Client: The target is the Transferrin-binding protein B C-lobe/N-lobe beta barrel domain-containing protein from Yoonia.

Target sequence: MRNFVTGVAALALLGACATPNPPTVTSRAVDRAFDGALEIANLPIAQVDDLPTGTVTYDGQIGADVEGDQLGSVLADMTMIVGFASNDIKGDVTNINLIDQNGDPDQRFDGTLLISGIESNGNLDAGASGLISGVDGSGRAVESDLNLDLEGTVRNGMRDGDSVYGSVTGEARGDLDLTFDGVFFGNN

Starting nanobody: QVQLVETGGGLVQPGGSLRLSCTASGFTISKPFMHWVRQAPGKGLEWLSSISRRLGTTSYADSVKGRFTISRDNAKNTLYLQMNSLQPDDTAVYFCARAWMLKSRFILLYWGQGTQVTVSS

A model of the two together, with the target as the first chain:
Amino acid sequence: MRNFVTGVAALALLGACATPNPPTVTSRAVDRAFDGALEIANLPIAQVDDLPTGTVTYDGQIGADVEGDQLGSVLADMTMIVGFASNDIKGDVTNINLIDQNGDPDQRFDGTLLISGIESNGNLDAGASGLISGVDGSGRAVESDLNLDLEGTVRNGMRDGDSVYGSVTGEARGDLDLTFDGVFFGNN
Amino acid sequence: QVQLVETGGGLVQPGGSLRLSCTASGFTISKPFMHWVRQAPGKGLEWLSSISRRLGTTSYADSVKGRFTISRDNAKNTLYLQMNSLQPDDTAVYFCARAWMLKSRFILLYWGQGTQVTVSS
Repeated sequence: MRNFVTGVAALALLGACATPNPPTVTSRAVDRAFDGALEIANLPIAQVDDLPTGTVTYDGQIGADVEGDQLGSVLADMTMIVGFASNDIKGDVTNINLIDQNGDPDQRFDGTLLISGIESNGNLDAGASGLISGVDGSGRAVESDLNLDLEGTVRNGMRDGDSVYGSVTGEARGDLDLTFDGVFFGNN
Repeated sequence: QVQLVETGGGLVQPGGSLRLSCTASGFTISKPFMHWVRQAPGKGLEWLSSISRRLGTTSYADSVKGRFTISRDNAKNTLYLQMNSLQPDDTAVYFCARAWMLKSRFILLYWGQGTQVTVSS
């Protein structure tokens, strides 16, 4: 005759664990982002007469230093759609990668930020907001509300008004509390 | 409107000391990471030192470690660079800056007009 005795408190040691998404960027892609940002940062600011007259899509990136519950940087893809006749900005931020203090890609957060803002005489003033989710250092699934402020200018590269460049500041609040400080850049 | 104004440069003899100041307007100096960089005659920009926003953690390039000290005074909205044991190779224009930086790569967002430091006997 066999009796089971249960009663090991080992279940008190079990916690929920989550698996982070692998990064989608390499260390070389991070270096290329810095090279791209530098190239655009050195372009002259577009004069009002040299601005586009219609709608232009700028594809590029956000690179920003991160402090708070995580340390390092983020590198994300940005699509910014500027209506020069309508004076509006739309778009999104996707593919948000956390990069550690050694410059090594760590994880990709899930989530998309939506861009909304205004254009005036080549000046760009926009926000990007959305929910992001990932995994913290203890293996816990985390979710935070990310809000970025984008302020910048239209730049002249190979053609008038074909580039954008500016500052990014902002914060994430929720399971992770983070602050961000960096740049956005893109080309037509 | 963001502005950074560096002061405190000048002519010093080898072994001397200077303290540079950088006063910010249009933003709070403790909100972003802040940096000191320099440009020697005929050379590119060289990163020297950083101070983190929240923790105030400092870092230094090997070329200045032990000789230079970054600090800030939040009440005055001012960044400082204390430079000791100056040598002729320290001759440069010195800038304070906001930047995106990783592994000594950096892209300047804002910087001042700079202040000239000349070390000669």

Consultant: The structures and binding changes discussed here are computational predictions, not experimental observations.

Client: Numbering each chain sequentially, the binder's K103 in CDR3 rests against target loop residues N102 and G103. What does K103L do?

Consultant: Predicted binding is essentially unchanged, so the starting design remains the parent. Leucine keeps the contact with target N102, and binder L102 picks up target I99. The lysine's charge seems dispensable in this setting.

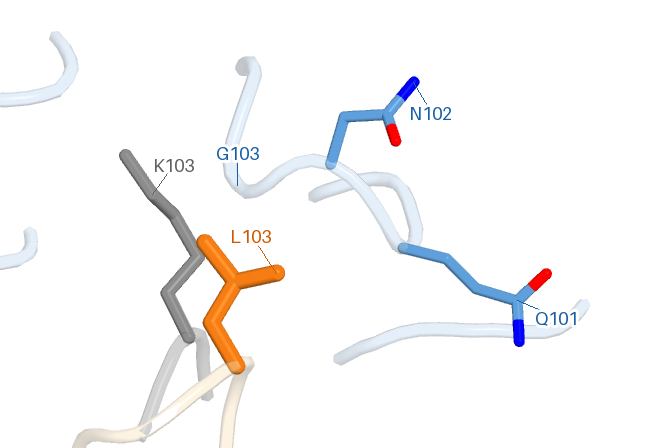
K103L beside target Q101, N102 and G103, with the old side chain gray, the new one orange and target residues blue. The close-ups each come from a single predicted structure, whose polar contacts are dashed; the discussion ignores those that don't recur across predictions.

Client: L109, also in CDR3, lies against Y165 and S167 on a target strand. What about L109D?

Consultant: Predicted binding is weaker. The variant cannot be placed reliably, so its contacts are unknown. Aspartate probably loses nonpolar packing and brings a charge that is costly to shield from water.

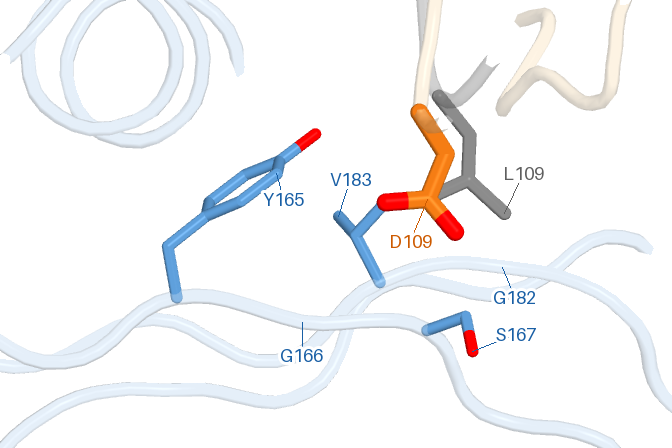
L109D near target Y165, S167 and V183.

Client: CDR3's L102 touches target F34, S73 and G103. How does L102I fare?

Consultant: It leaves predicted binding about level, and the parent stays. Isoleucine meets target F34, S73 and I99, while binder W100 reaches target L75 and the binder's M101 backbone bonds to S73. Either aliphatic shape appears to fit.

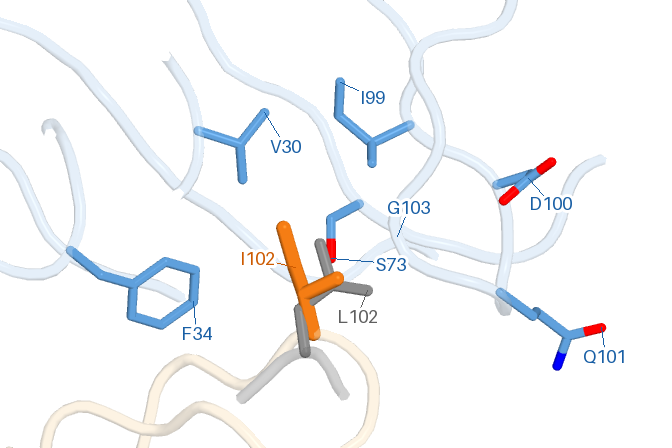
L102I among target F34, S73, I99 and G103.

Client: In CDR1, F33 sits against target D65 and E67. And F33H?

Consultant: There is no real change in predicted binding, so phenylalanine stays. Histidine retains both contacts and adds a backbone hydrogen bond to target D181. Either flat ring seems able to cover this stretch of strand.

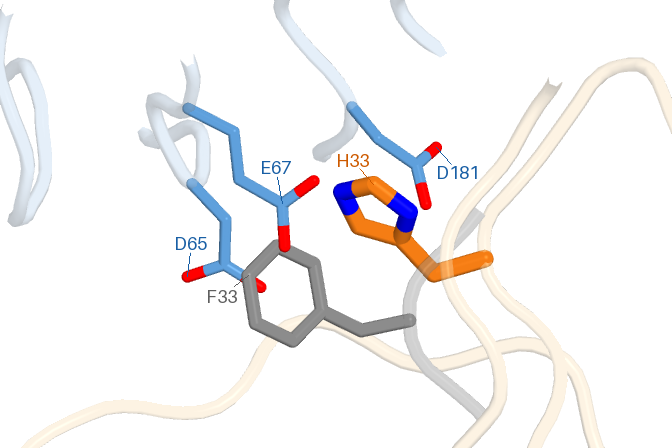
F33H with target D65, E67 and D181.

Client: What about L55F/W100Y/R105H? The backbone of CDR2's L55 bonds to target E67. In CDR3, W100 contacts target F34, G63, A64 and V183, while R105 touches F34 and forms salt bridges with target D31 and D35.

Consultant: Predicted binding is much weaker, and no dependable complex emerges. Tyrosine covers less surface than tryptophan, and a mostly neutral histidine is a poor partner for aspartates. Both could matter, but the three mutations cannot be judged separately.

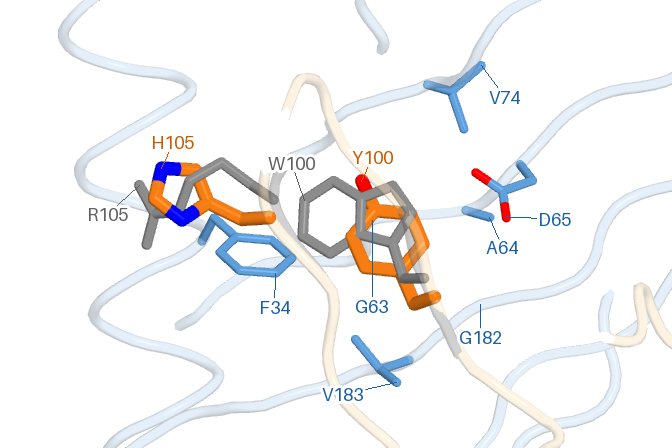
W100Y and R105H, with target F34, G63, A64 and V183.

Client: And W100R alone, at the position spanning the target's helical F34 and strand residues G63, A64 and V183?

Consultant: That gives far weaker predicted binding, with no trustworthy geometry. The target is acidic overall, but this patch is nonpolar and probably needs a broad ring more than a positive charge.

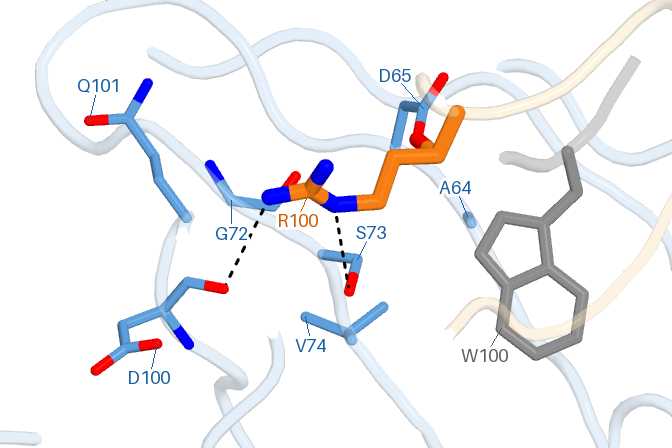
W100R with target A64, D65 and S73.

Client: Returning to CDR3's L102 and its contacts with target F34, S73 and G103, what does L102G do?

Consultant: Predicted binding weakens, and the binder's placement becomes uncertain. Since isoleucine is tolerated, the likely cost is lost hydrophobic bulk, perhaps along with a floppier loop.

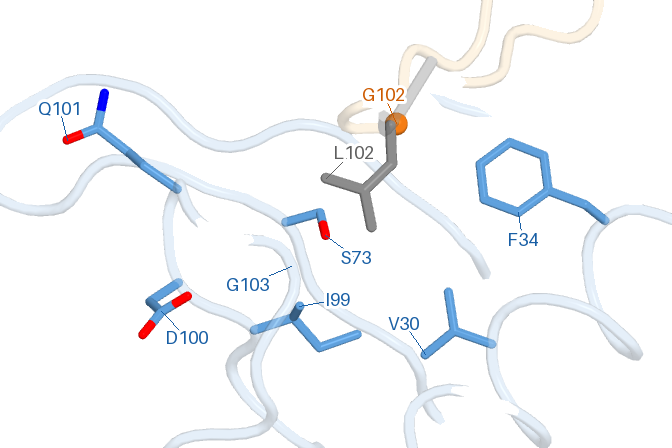
L102G near target F34, S73, I99 and G103.

Client: R53 in CDR2 leans on target T179 and hydrogen-bonds to it. What happens with R53G?

Consultant: Predicted binding is much stronger, and this variant becomes the parent. The glycine backbone bonds to target E67. Binder P32 now meets target D181, and binder R54 touches target G68 and bonds to the backbone of target D177. Removing a long side chain probably lets CDR2 settle closer, outweighing the lost T179 contact.

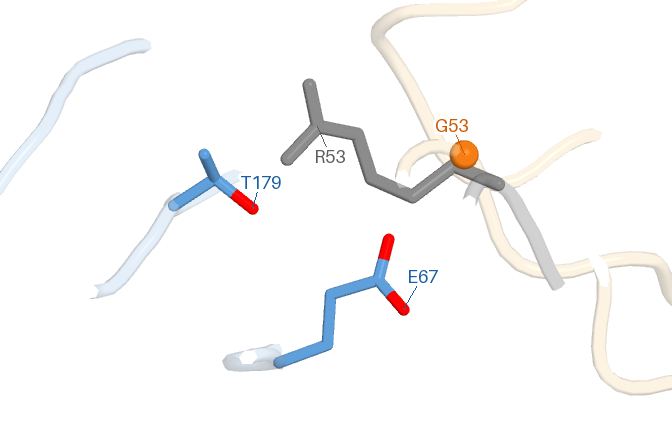
R53G with target E67 and T179.

Client: How about S52I/R54D/A99V? In CDR2, S52 hydrogen-bonds to target E67, and R54 engages target E67, G68 and D177. CDR3's A99 only grazes target D65 and D181.

Consultant: Against the new parent, predicted binding is weaker. I52 touches E67 without the hydrogen bond, D54 has no stable partner, and V99 remains peripheral. Binder L55 also loses E67. Repulsion between the new aspartate and this acidic surface is plausible, though the variant does not isolate it.

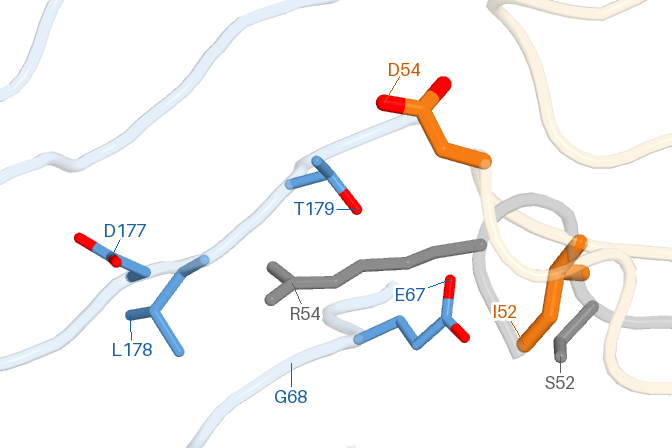
R54D and S52I near target E67, G68 and D177.

Client: G53 and L55 in CDR2 make backbone hydrogen bonds to target E67, which L55 also rests against. CDR3's L108 makes one to target Y165. What of G53L/L55I/L108R?

Consultant: Predicted binding is far weaker. L53 and R108 keep their backbone bonds, but I55 hardly reaches E67, and binder R54 loses its bond to target D177. Bulk at 53 or branching near the backbone at 55 may unseat CDR2, and a cost from R108 cannot be excluded.

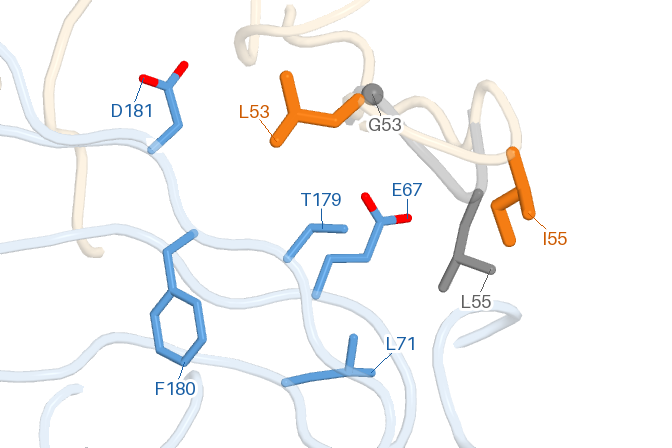
L55I and G53L with target E67, T179 and D181.

Client: Y110 in CDR3 just brushes target S167. Does Y110I matter?

Consultant: Predicted binding holds steady, and the parent is retained. Isoleucine skims target T169. Binder K31 and R54 gain salt bridges to target E171 and D69 respectively, but K31 also nears the target's positive R173, and some contacts with target D181 and E67 disappear. These shifts may cancel out.

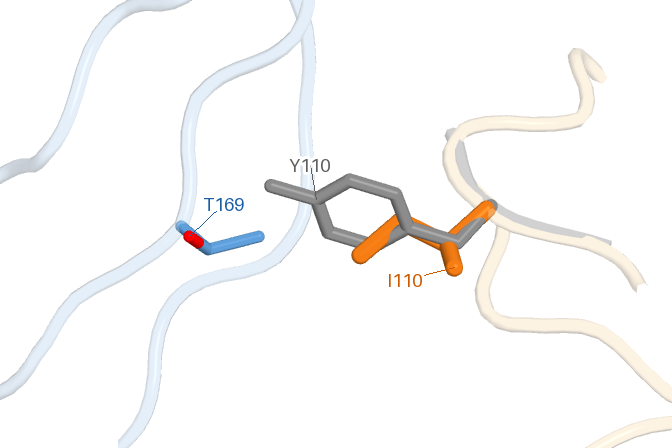
Y110I near target T169, with the old binder laid onto the new pose.

Client: And S52N/G53H/L102Y? S52 and the G53 backbone both bond to target E67, while L102 in this parent contacts target F34, S73, I99, Q101 and G103.

Consultant: The result is weaker predicted binding. N52 still bonds to E67, and Y102 lies against target V30, F34 and I99 and bonds to the G103 backbone. However, H53 finds no lasting contact and binder R54 loses E67. That again suggests crowding at 53, although the other mutations may contribute.

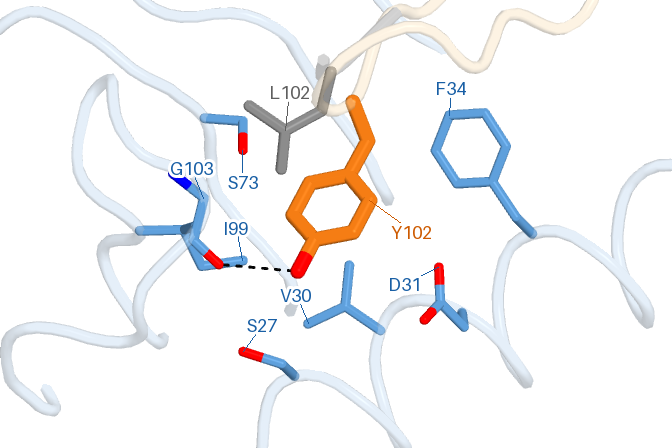
L102Y among target V30, F34, I99 and G103.

Client: What does W100E/R105N/F106G do in CDR3? W100 contacts target A33, F34, G63, A64 and V183 and bonds to target S73. R105 pairs with target D31 and D35 and touches F34, which F106 only grazes.

Consultant: It makes predicted binding much weaker, leaving no reliable structure to inspect. Losing the large ring and the salt bridges while adding negative charge near an acidic target probably all count, in unknown shares.

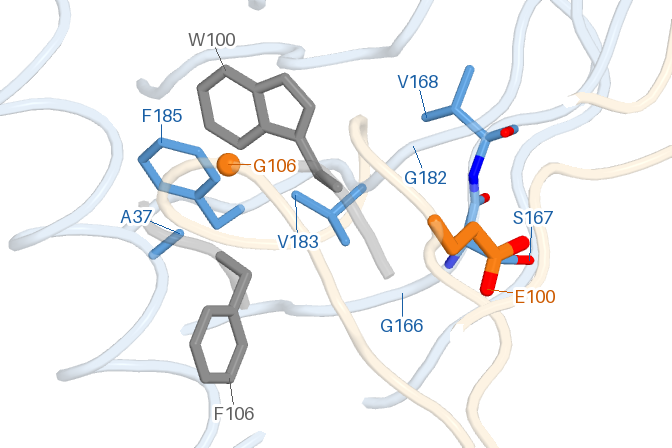
W100E and F106G near target A37, S167 and V183, with the variant laid onto the earlier design's pose.

Client: CDR1's P32 sits against target D181. How does P32V compare?

Consultant: Predicted binding is stronger, so P32V joins R53G in the parent. Valine touches the same D181, and binder R54 loses target G68. The contacts do not explain the gain; releasing proline's backbone constraint is one possibility.

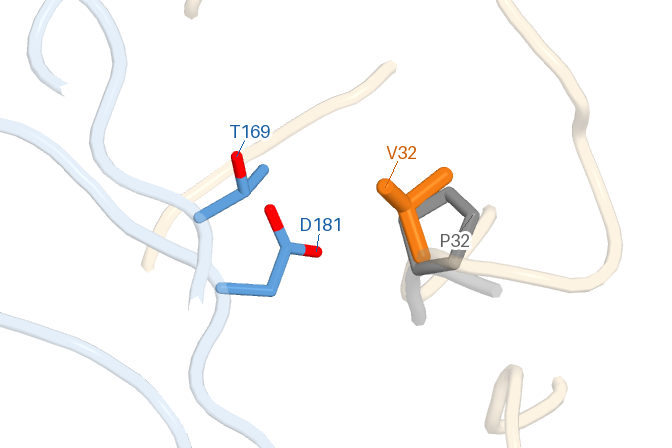
P32V with target T169 and D181.

Client: S52 in CDR2 hydrogen-bonds to target E67. What about S52T?

Consultant: Predicted binding is much the same, and serine stays. Threonine preserves the bond, though binder R54 loses its bond to target D177. The shared hydroxyl probably makes the two interchangeable.

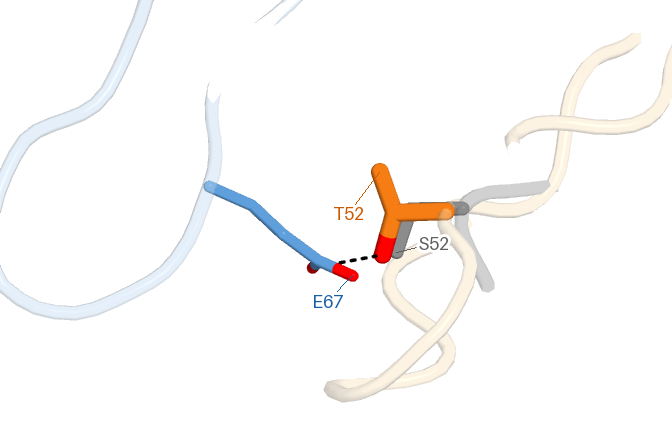
S52T beside target E67.

Client: CDR3's A99 makes only glancing contact with target D65 and D181. What comes of A99R?

Consultant: Predicted binding becomes far weaker. Arginine forms no salt bridge with either aspartate. Meanwhile binder R54 loses packing against target E67, and binder L102 loses target S73 and I99. The long side chain may distort the binder's own loops.

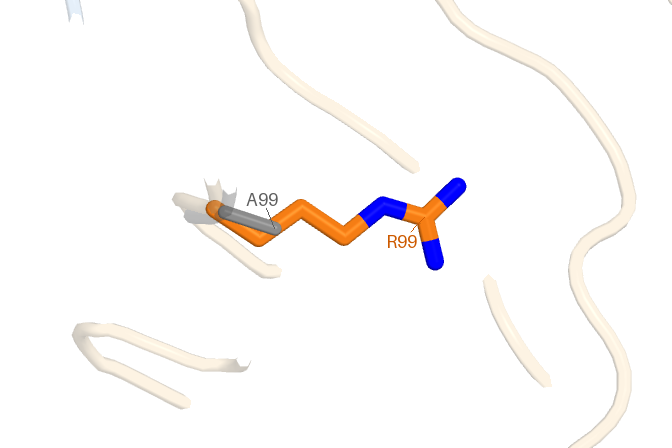
A99R, with no target residue close enough to be drawn.

Client: And G53A/F106L/I107L? The G53 backbone bonds to target E67. In CDR3, F106 brushes target F34, and I107 lies along the target helix at F34, A37 and L38.

Consultant: Predicted binding is stronger, and all three mutations are carried forward. A53 keeps the backbone bond, L106 stays marginal, and L107 adds target Y165 to its helix contacts. Binder R98 gains a bond to the target's V168 backbone, L102 reaches target V30, and K103 pairs with target D31, while R54 and L102 shed some contacts. Leucine at 107 may seat CDR3 better between helix and strand, but no single mutation can take the credit.

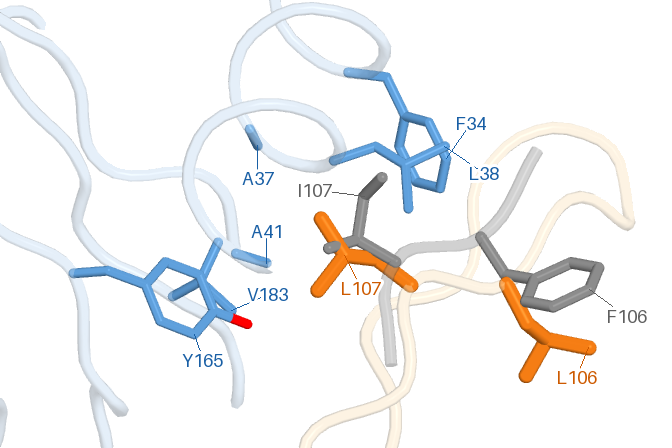
I107L and F106L with target F34, A37, L38 and Y165.

Client: Which design ranks highest overall?

Consultant: That variant, which carries P32V/R53A/F106L/I107L relative to the start. Its predicted binding is much stronger than the starting nanobody's, and its interface is modelled with confidence.

Final sequence: QVQLVETGGGLVQPGGSLRLSCTASGFTISKVFMHWVRQAPGKGLEWLSSISARLGTTSYADSVKGRFTISRDNAKNTLYLQMNSLQPDDTAVYFCARAWMLKSRLLLLYWGQGTQVTVSS

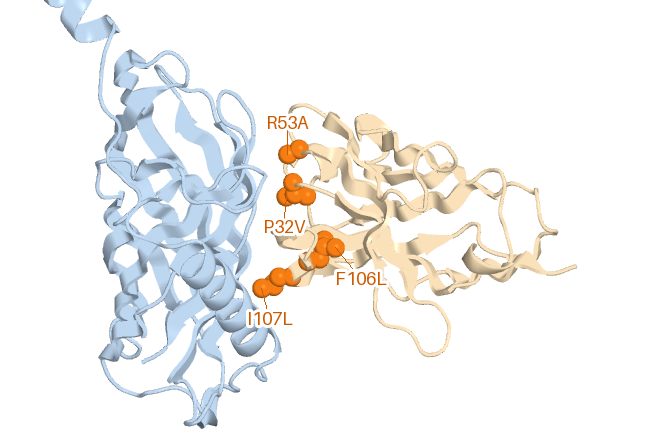
The whole final complex, with the target pale blue, the binder pale orange and side chains that differ from the start as orange spheres.

Client: What does this target want from a binder?

Consultant: The predictions favor a hydrophobic CDR3 over target F34 and the neighboring strands: tryptophan at 100, leucine or isoleucine at 102, and leucine at 107 and 109. Around that core, binder R98, K103 and R105 pair with target D181, D31 and D35 respectively, although leucine is tolerated at 103 in the starting design.

In CDR2, they favor a hydroxyl at 52 and glycine or alanine at 53, with the backbone from 53 to 55 bonding to target E67. In CDR1, valine at 32 and a ring at 33 cover target D181.

They disfavor charge at 100, aspartate at 109, glycine at 102, arginine at 99 and bulk at 53, and less certainly an acid at 54 or the loss of R105. Even on this acidic target, positive charge seems useful only where it fits and can reach a partner.